# Designing a minibinder against a single-strand binding protein

The site on this target, a single-strand binding family protein from Eubacteriales, posed a problem of mixed chemistry. Its strands and loops set aromatic rings among polar and charged side chains. A binder covering such a surface has to fit against the rings while compensating any polar groups it strips of water.

Target sequence: MEITKKQEARVFGIKEAENRKNTIWANISTYEGKTQDGKSKYSSWNTNFVGGAYEKAKMLQEKDVIILTKAKIENTYDKEKEKLYVNLTVFDFEMKEIEAKDDE

Starting binder, 90 residues: GNGSALEDMSEDEAREHVMHIAFNFYQYFAGTDKIEEAVQMVRKLLRDFDMPAAFQRKFVAAFRQLLEAAKRGNELSEDEFLDAMRRALQ

Co-folded model of the target and the binder:
């Protein structure tokens, strides 16, 4: 399933992926709105940055906010654990704000 | 607020969000021998959310214990992980 709308996300836990070349893994958090009692709800996604996004993601820092421009949600089956995992794969993104300076 | 930034989160919302992120770290490292790497990532996460020091110590201890149990074959579901962490943080 492809992301058909630009999606804002915040990044945590950035690392080079284990057992995959040219891939950065991270948790991406997305705002999901408020519950009926007014509490903010977030979703957390297991995410791989691949291809052109891998090169961009090498410059990411913790807590950076990005806009997903080319991504998909896919299932991955782990035969050893007999479990189905939901993963986000990012092919391209834009930086929204960088915690460096405001004059950019 | 609108939930656009970390500084708009209540303490309860921040604690809940941190637990969900930590579950993704747990799931990534469960069953591996990389428990110390996972713990370091959680420590950084807790600092990034400005969690109180006592909360950080309890969180790290509980998280490490759950990863050690997962290495012995006791890998928790998301709901089980969240329940275990909430009990440990009481």
């Amino acid at each position: 399933m492809e992301i058909t709308k630009k999606q804002e996300a915040r990044v945590f836990g950035i690392k080079e992926a284990e057992n995959r070349k040219n891939t950065i893994w991270a948790n991406i958090s997305t705002y999901e709105g408020k519950t009926q009692d007014g509490k903010s709800k977030y979703s957390s996604w297991n995410t791989n940055f691949v291809g052109g996004a891998y090169e961009k993601a090498k410059m990411l820092q913790e807590k950076d906010v990005i806009i997903l421009t080319k991504a998909k949600i896919e299932n991955t089956y782990d035969k050893e654990k007999e479990k189905l995992y939901v993963n986000l794969t990012v092919f391209d993104f834009e930086m929204k704000e960088i915690e460096a300076k405001d004059d950019e | 607020g609108n939930g656009s930034a970390l500084e708009d989160m209540s303490e309860d919302e921040a604690r809940e969000h941190v637990m969900h992120i930590a579950f993704n770290f747990y799931q990534y490292f469960a069953g591996t021998d990389k428990i110390e790497e996972a713990v370091q990532m959680v420590r950084k996460l807790l600092r990034d959310f400005d969690m109180p020091a006592a909360f950080q110590r309890k969180f790290v201890a509980a998280f490490r214990q759950l990863l050690e149990a997962a290495k012995r074959g006791n890998e928790l579901s998301e709901d089980e992980f969240l329940d275990a962490m909430r009990r440990a943080l009481q």

All structures here were computed, and every binding outcome is a prediction drawn from a modeled interface rather than a measurement. In each round, a script made a substitution in the parent sequence, meaning the best design up to that point.

## 1. Glycine 3 to proline

Changing glycine 3 to proline produced a tie with the parent sequence in predicted binding. In the binder's N-terminal loop, Gly3 had only grazed target Tyr31, whereas proline packed against it. Proline rings often sit well on aromatic side chains, but this added contact did not earn the substitution a place.

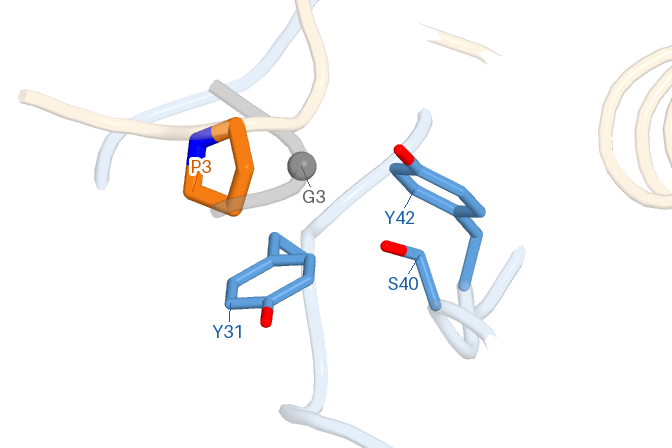
Binder glycine 3 (old, gray) to proline (new, orange), with target Tyr31, Ser40 and Tyr42 in blue. Each close-up shows one of several predicted models, with close polar atoms joined by dashes; the discussion ignores those that don't recur across predictions.

## 2. Phenylalanine 25 to histidine

The phenylalanine 25 to histidine substitution reduced predicted affinity. From helix 1, binder Phe25 had packed against target Phe12, Gly13 and Trp25; histidine kept only Trp25. Other contacts shifted too, and binder Asn24 lost its hydrogen bond to target Asn46. A smaller, more polar ring was probably a poor cover for this largely nonpolar patch.

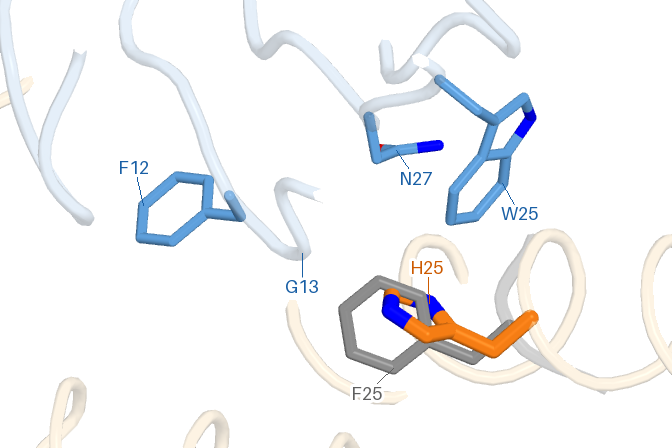
Binder phenylalanine 25 to histidine, with target Phe12, Gly13, Trp25 and Asn27.

## 3. Phenylalanine 25 to isoleucine

With isoleucine replacing phenylalanine 25, the binder was predicted to hold the target more loosely than the parent sequence did. Isoleucine lost target Phe12 and Gly13 and just brushed Trp25, though binder Met41 now packed on that tryptophan. Hydrophobicity alone seemed insufficient, since a short, branched side chain lacks the reach and flat face of a phenyl ring.

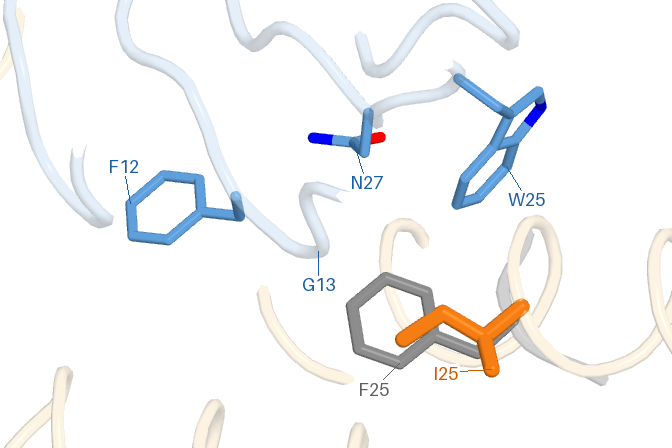
Binder phenylalanine 25 to isoleucine, beside target Phe12, Gly13, Trp25 and Asn27.

## 4. Alanine 5 to serine

The binder carrying alanine 5 to serine matched the parent sequence in predicted binding. Alanine, in the N-terminal loop, had lightly touched target Arg10 and Tyr42, and serine brushed only Arg10. Neighboring binder Ser4 gained a backbone hydrogen bond to that arginine, with no evident benefit, and alanine stayed.

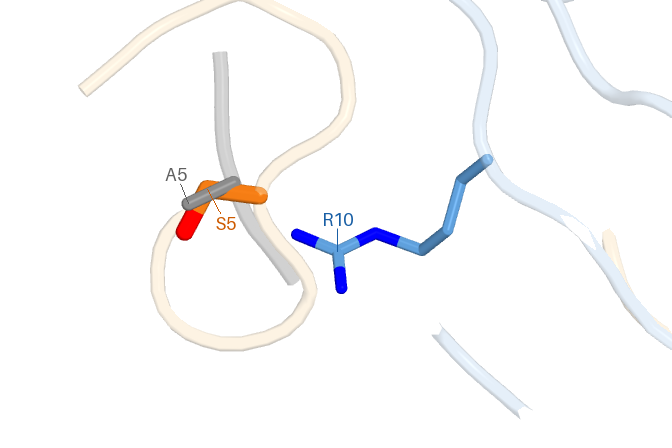
Binder alanine 5 to serine, with target Arg10.

## 5. Phenylalanine 25 to tryptophan

When phenylalanine 25 to tryptophan was set against the parent sequence, the predicted advantage went heavily to the parent. The new ring packed on target Asn27 in place of Phe12, Gly13 and Trp25, and the binder shifted on the target. Hydrogen bonds from binder Asn24 to target Asn27, and from binder Gln27 to target Asn46, disappeared. The indole was probably too large for the space phenylalanine had filled.

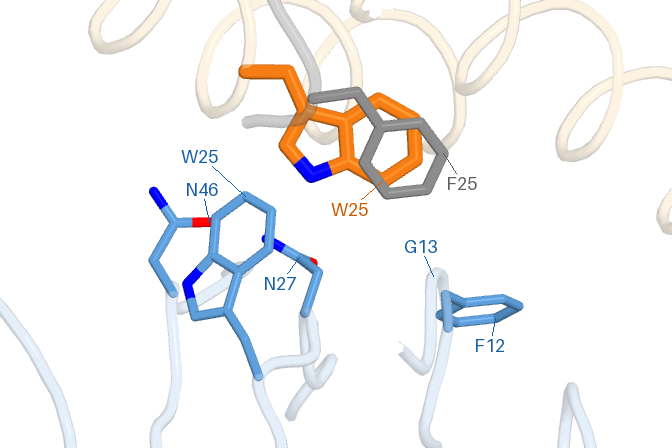
Binder phenylalanine 25 to tryptophan, with target Phe12, Gly13, Trp25, Asn27 and Asn46.

## 6. Glutamine 27 to histidine

The glutamine 27 to histidine substitution sharply lowered predicted affinity. Gln27, on the binder's helix 1, had hydrogen-bonded to target Asn46 and packed on Tyr85. Histidine instead packed on target Lys83, made a backbone hydrogen bond to it, and bonded to the backbone of Leu84. Binder Asn24 also lost its hold on target Asn46, suggesting that the rigid ring disturbed polar contacts beyond its own.

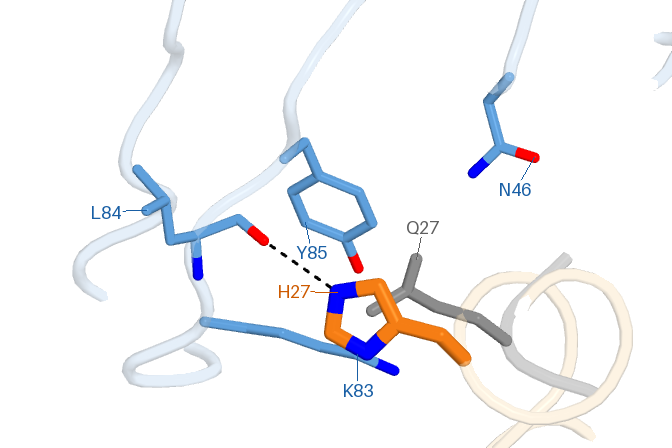
Binder glutamine 27 to histidine, with target Asn46, Lys83, Leu84 and Tyr85.

## 7. Leucine 45 to tyrosine

After leucine 45 became tyrosine, the binder was expected to grip far more loosely than the parent sequence. Leu45 had packed from helix 2 onto target Phe12. The variant could not be placed reliably on the target, so its contacts were unknown. A longer, hydroxyl-tipped ring may not have fitted into this nonpolar junction.

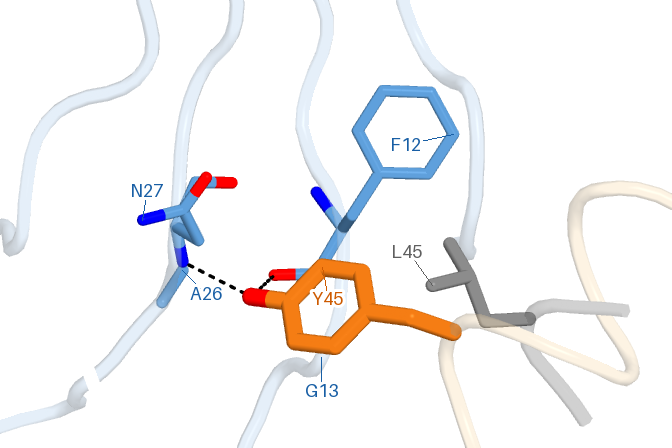
Binder leucine 45 to tyrosine, with target Phe12, Gly13, Ala26 and Asn27.

## 8. Methionine 19 to alanine

Carrying methionine 19 to alanine, the binder outperformed the parent sequence in predicted binding. Neither residue at this helix 1 position made steady contact with the target, and elsewhere binder Glu13 merely stopped packing on target Ser40. The contacts did not explain the gain, although alanine favors helices and might have acted through the binder's own fold. Ala19 joined the parent sequence.

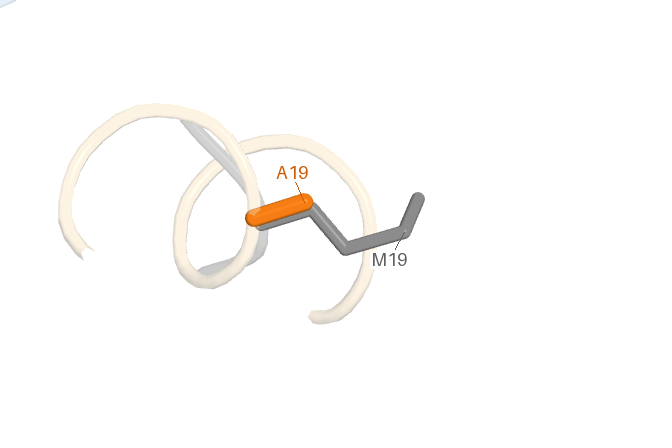
Binder methionine 19 to alanine, with no target residue near enough to draw.

## 9. Leucine 76 to tyrosine

Leucine 76 to tyrosine finished level with the new parent sequence in predicted binding. Both side chains, in a binder loop, only skimmed target Lys83, so the ring apparently found little to pack against. Binder Glu13 regained its packing on target Ser40, but Leu76 was retained.

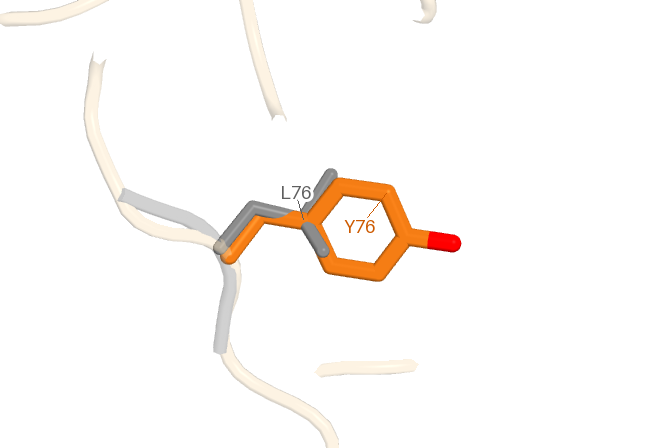
Binder leucine 76 to tyrosine, with no target residue close enough to appear.

## 10. Asparagine 24 to arginine

The asparagine 24 to arginine substitution was neutral for predicted affinity. Asn24, on helix 1, had packed on target Trp25 and Asn46 and hydrogen-bonded to Asn27 and Asn46. Arginine packed on target Asn27 and Ser44 and bonded to the Ser44 backbone. Its long, flexible side chain seemed to trade one set of polar partners for another of similar value, and asparagine stayed.

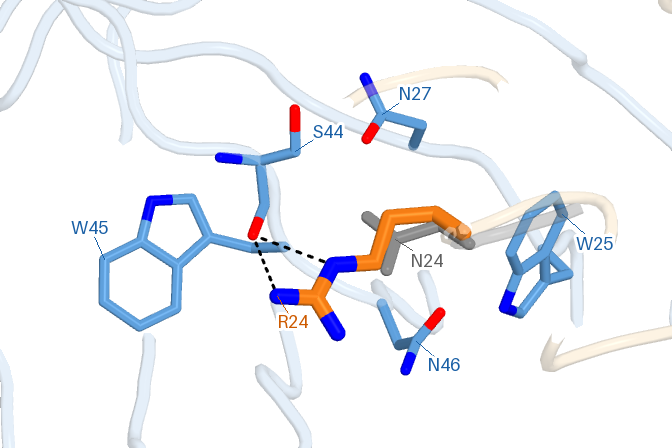
Binder asparagine 24 to arginine, with target Trp25, Asn27, Ser44, Trp45 and Asn46.

## 11. Methionine 41 to alanine

Once methionine 41 was cut back to alanine, the modeled hold on the target was much looser than that of the parent sequence. Met41 had reached from helix 2 to target Gly13 and Lys15, while alanine made no lasting contact. Glycine has no side chain, so a partner must extend toward the backbone to cover it. Truncation probably left a gap there.

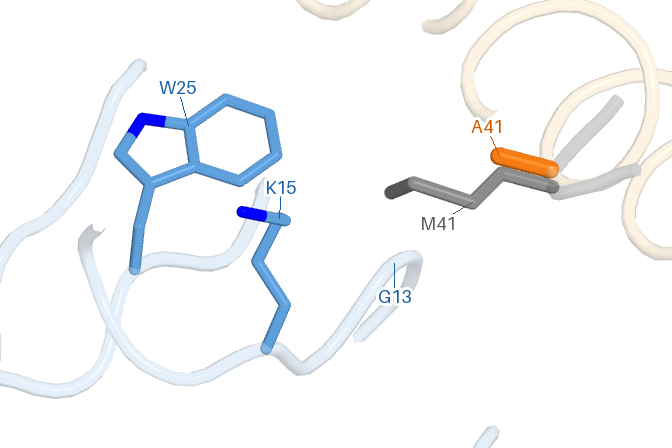
Binder methionine 41 to alanine, with target Gly13, Lys15 and Trp25.

## 12. Leucine 76 to phenylalanine

The binder bearing leucine 76 to phenylalanine equaled the parent sequence in predicted binding. Like leucine and tyrosine, phenylalanine made only glancing contact with target Lys83, and binder Glu13 again packed on target Ser40. With or without a hydroxyl, a ring here seemed too peripheral to matter, and the parent was unchanged.

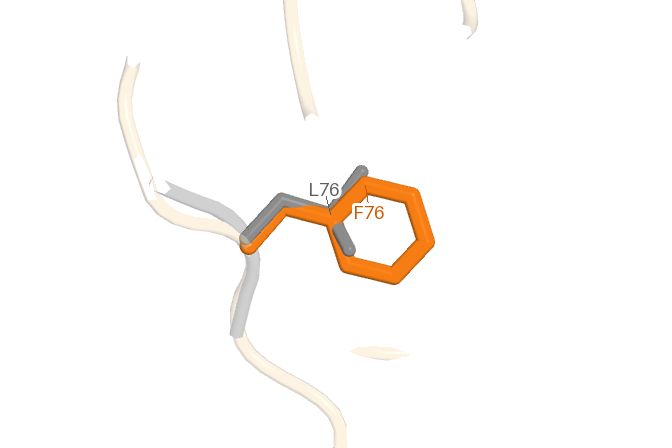
Binder leucine 76 to phenylalanine, with no target residue within drawing range.

## 13. Serine 4 to leucine

Comparing serine 4 to leucine with the parent sequence gave the predicted advantage to the variant. Ser4, in the N-terminal loop, had hydrogen-bonded to target Glu8 and, through its backbone, to Arg10. Leucine kept the backbone bond and packed against target Glu8, Ala9, Thr30 and Tyr31; binder Glu13 also recovered its packing on target Ser40.

Even polar residues offer carbon surfaces, and burying these was probably worth more than a hydrogen bond competing with water. Leu4 was carried forward alongside Ala19.

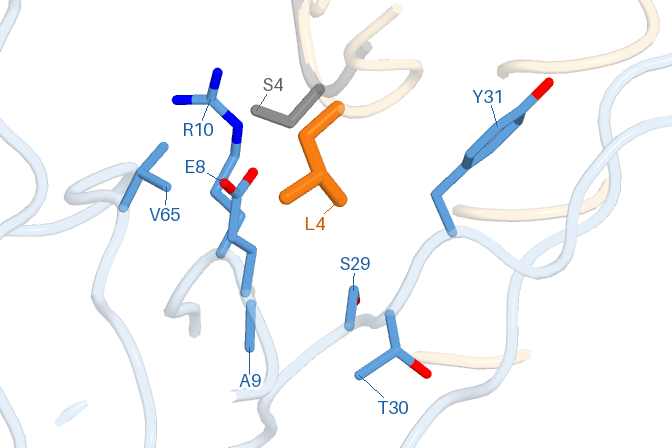
Binder serine 4 to leucine, with target residues including Glu8, Ala9, Arg10, Thr30 and Tyr31.

## 14. Alanine 5 to aspartate

The alanine 5 to aspartate substitution left predicted affinity about where it was. Alanine had scarcely touched target Arg10, whereas aspartate formed a salt bridge with it. Charged groups must shed some water to pair, and that cost may have canceled the attraction. As with serine, the substitution was not kept.

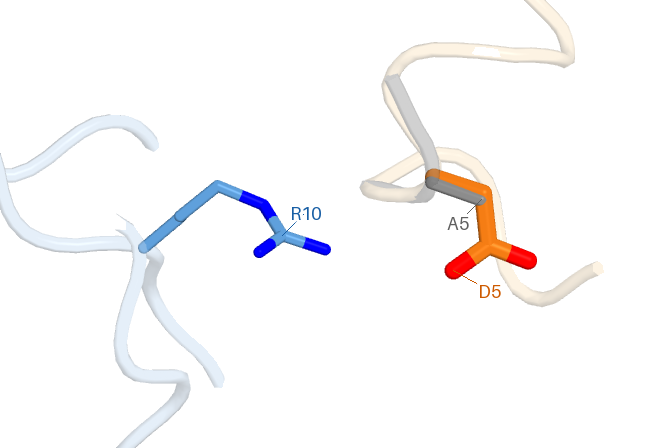
Binder alanine 5 to aspartate, beside target Arg10.

## 15. Glutamine 27 to serine

Following glutamine 27 to serine, the binder was predicted to hold on about as tightly as the parent sequence, which stayed in place. Serine gave up the hydrogen bond to target Asn46 and only grazed Tyr85. Glutamine's own contacts therefore appeared dispensable, and histidine's penalty in round 6 more likely came from its bulk or its disturbance of neighbors.

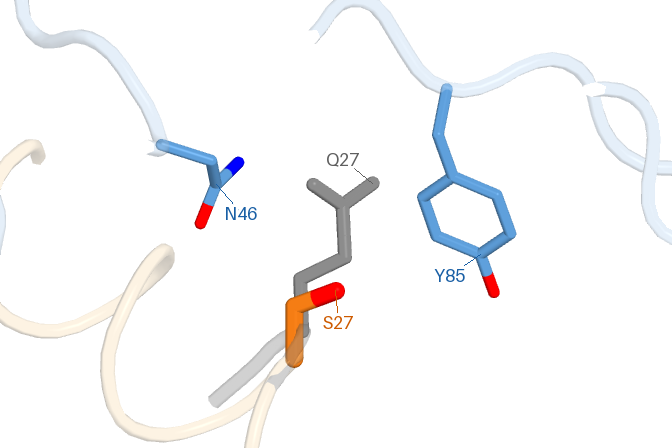
Binder glutamine 27 to serine, with target Asn46 and Tyr85.

## 16. Phenylalanine 49 to tyrosine

With phenylalanine 49 changed to tyrosine, the binder fell far short of the parent sequence in predicted binding. Phe49, on helix 2, had packed on target Phe12, and the variant had no dependable modeled placement. The only addition was a hydroxyl, which may have been crowded or buried without a hydrogen-bond partner.

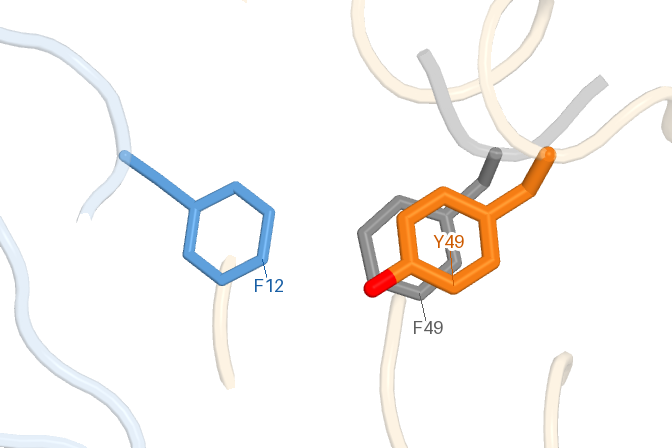
Binder phenylalanine 49 to tyrosine, with target Phe12.

## 17. Phenylalanine 25 to isoleucine

Phenylalanine 25 to isoleucine, now in the presence of Leu4 and Ala19, left the predicted advantage with the parent sequence. Isoleucine packed on target Trp25 this time, as did binder Met41, but it again missed target Phe12 and Gly13. Every replacement tried for binder Phe25 lost those contacts, which suggested that they were central to its value.

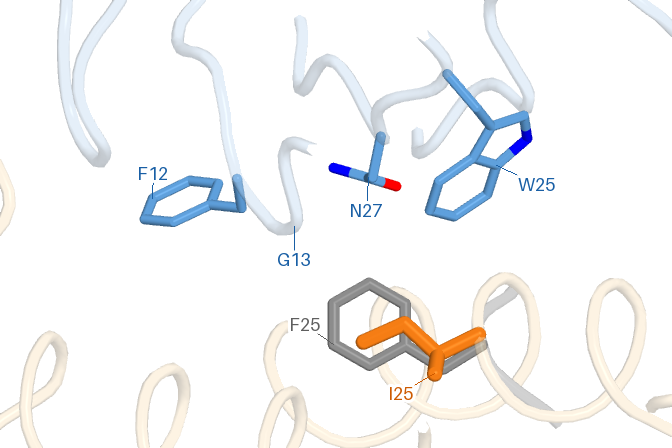
Binder phenylalanine 25 to isoleucine, with target Phe12, Gly13, Trp25 and Asn27.

## What the target wanted from a binder

The best design came from round 13 and combined methionine 19 to alanine with serine 4 to leucine. It was predicted to bind better than the starting design, with a confidently modeled interface.

Final binder: GNGLALEDMSEDEAREHVAHIAFNFYQYFAGTDKIEEAVQMVRKLLRDFDMPAAFQRKFVAAFRQLLEAAKRGNELSEDEFLDAMRRALQ

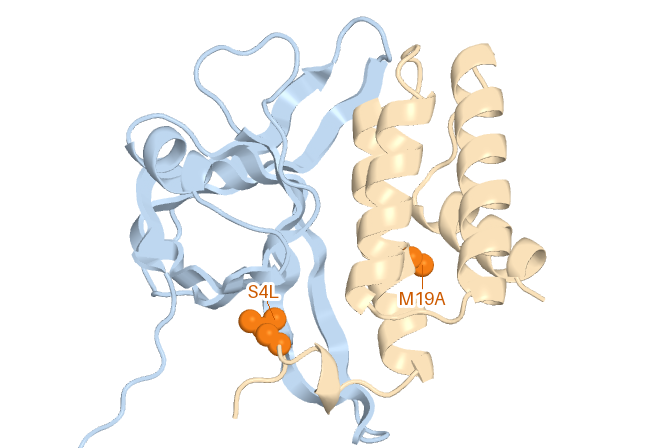
The final complex, with the target in pale blue, the binder in pale orange, and the changed side chains, Leu4 and Ala19, as orange spheres.

Above all, the predictions favored closely fitted nonpolar side chains around target Phe12, Gly13 and Trp25. On the binder, that meant phenylalanine at 25, leucine at 45, phenylalanine at 49 and the reach of methionine at 41. They also favored leucine at 4, against target Glu8, Ala9, Thr30 and Tyr31, and alanine at 19, for reasons the contacts left open.

Polar contacts surrounded this core, including binder His17 with target Ser29 and salt bridges from binder Glu37 to target Lys15 and from binder Glu75 to target Lys81 and Lys83. Those residues were never varied, so their worth remained untested. Binder position 24 accepted asparagine or arginine, and position 27 glutamine or serine, while the substitutions at 3, 5 and 76 made little predicted difference.

The changes to avoid, by these predictions, were histidine, isoleucine or tryptophan at binder position 25, tyrosine at 45 or 49, truncation at 41, and histidine at 27.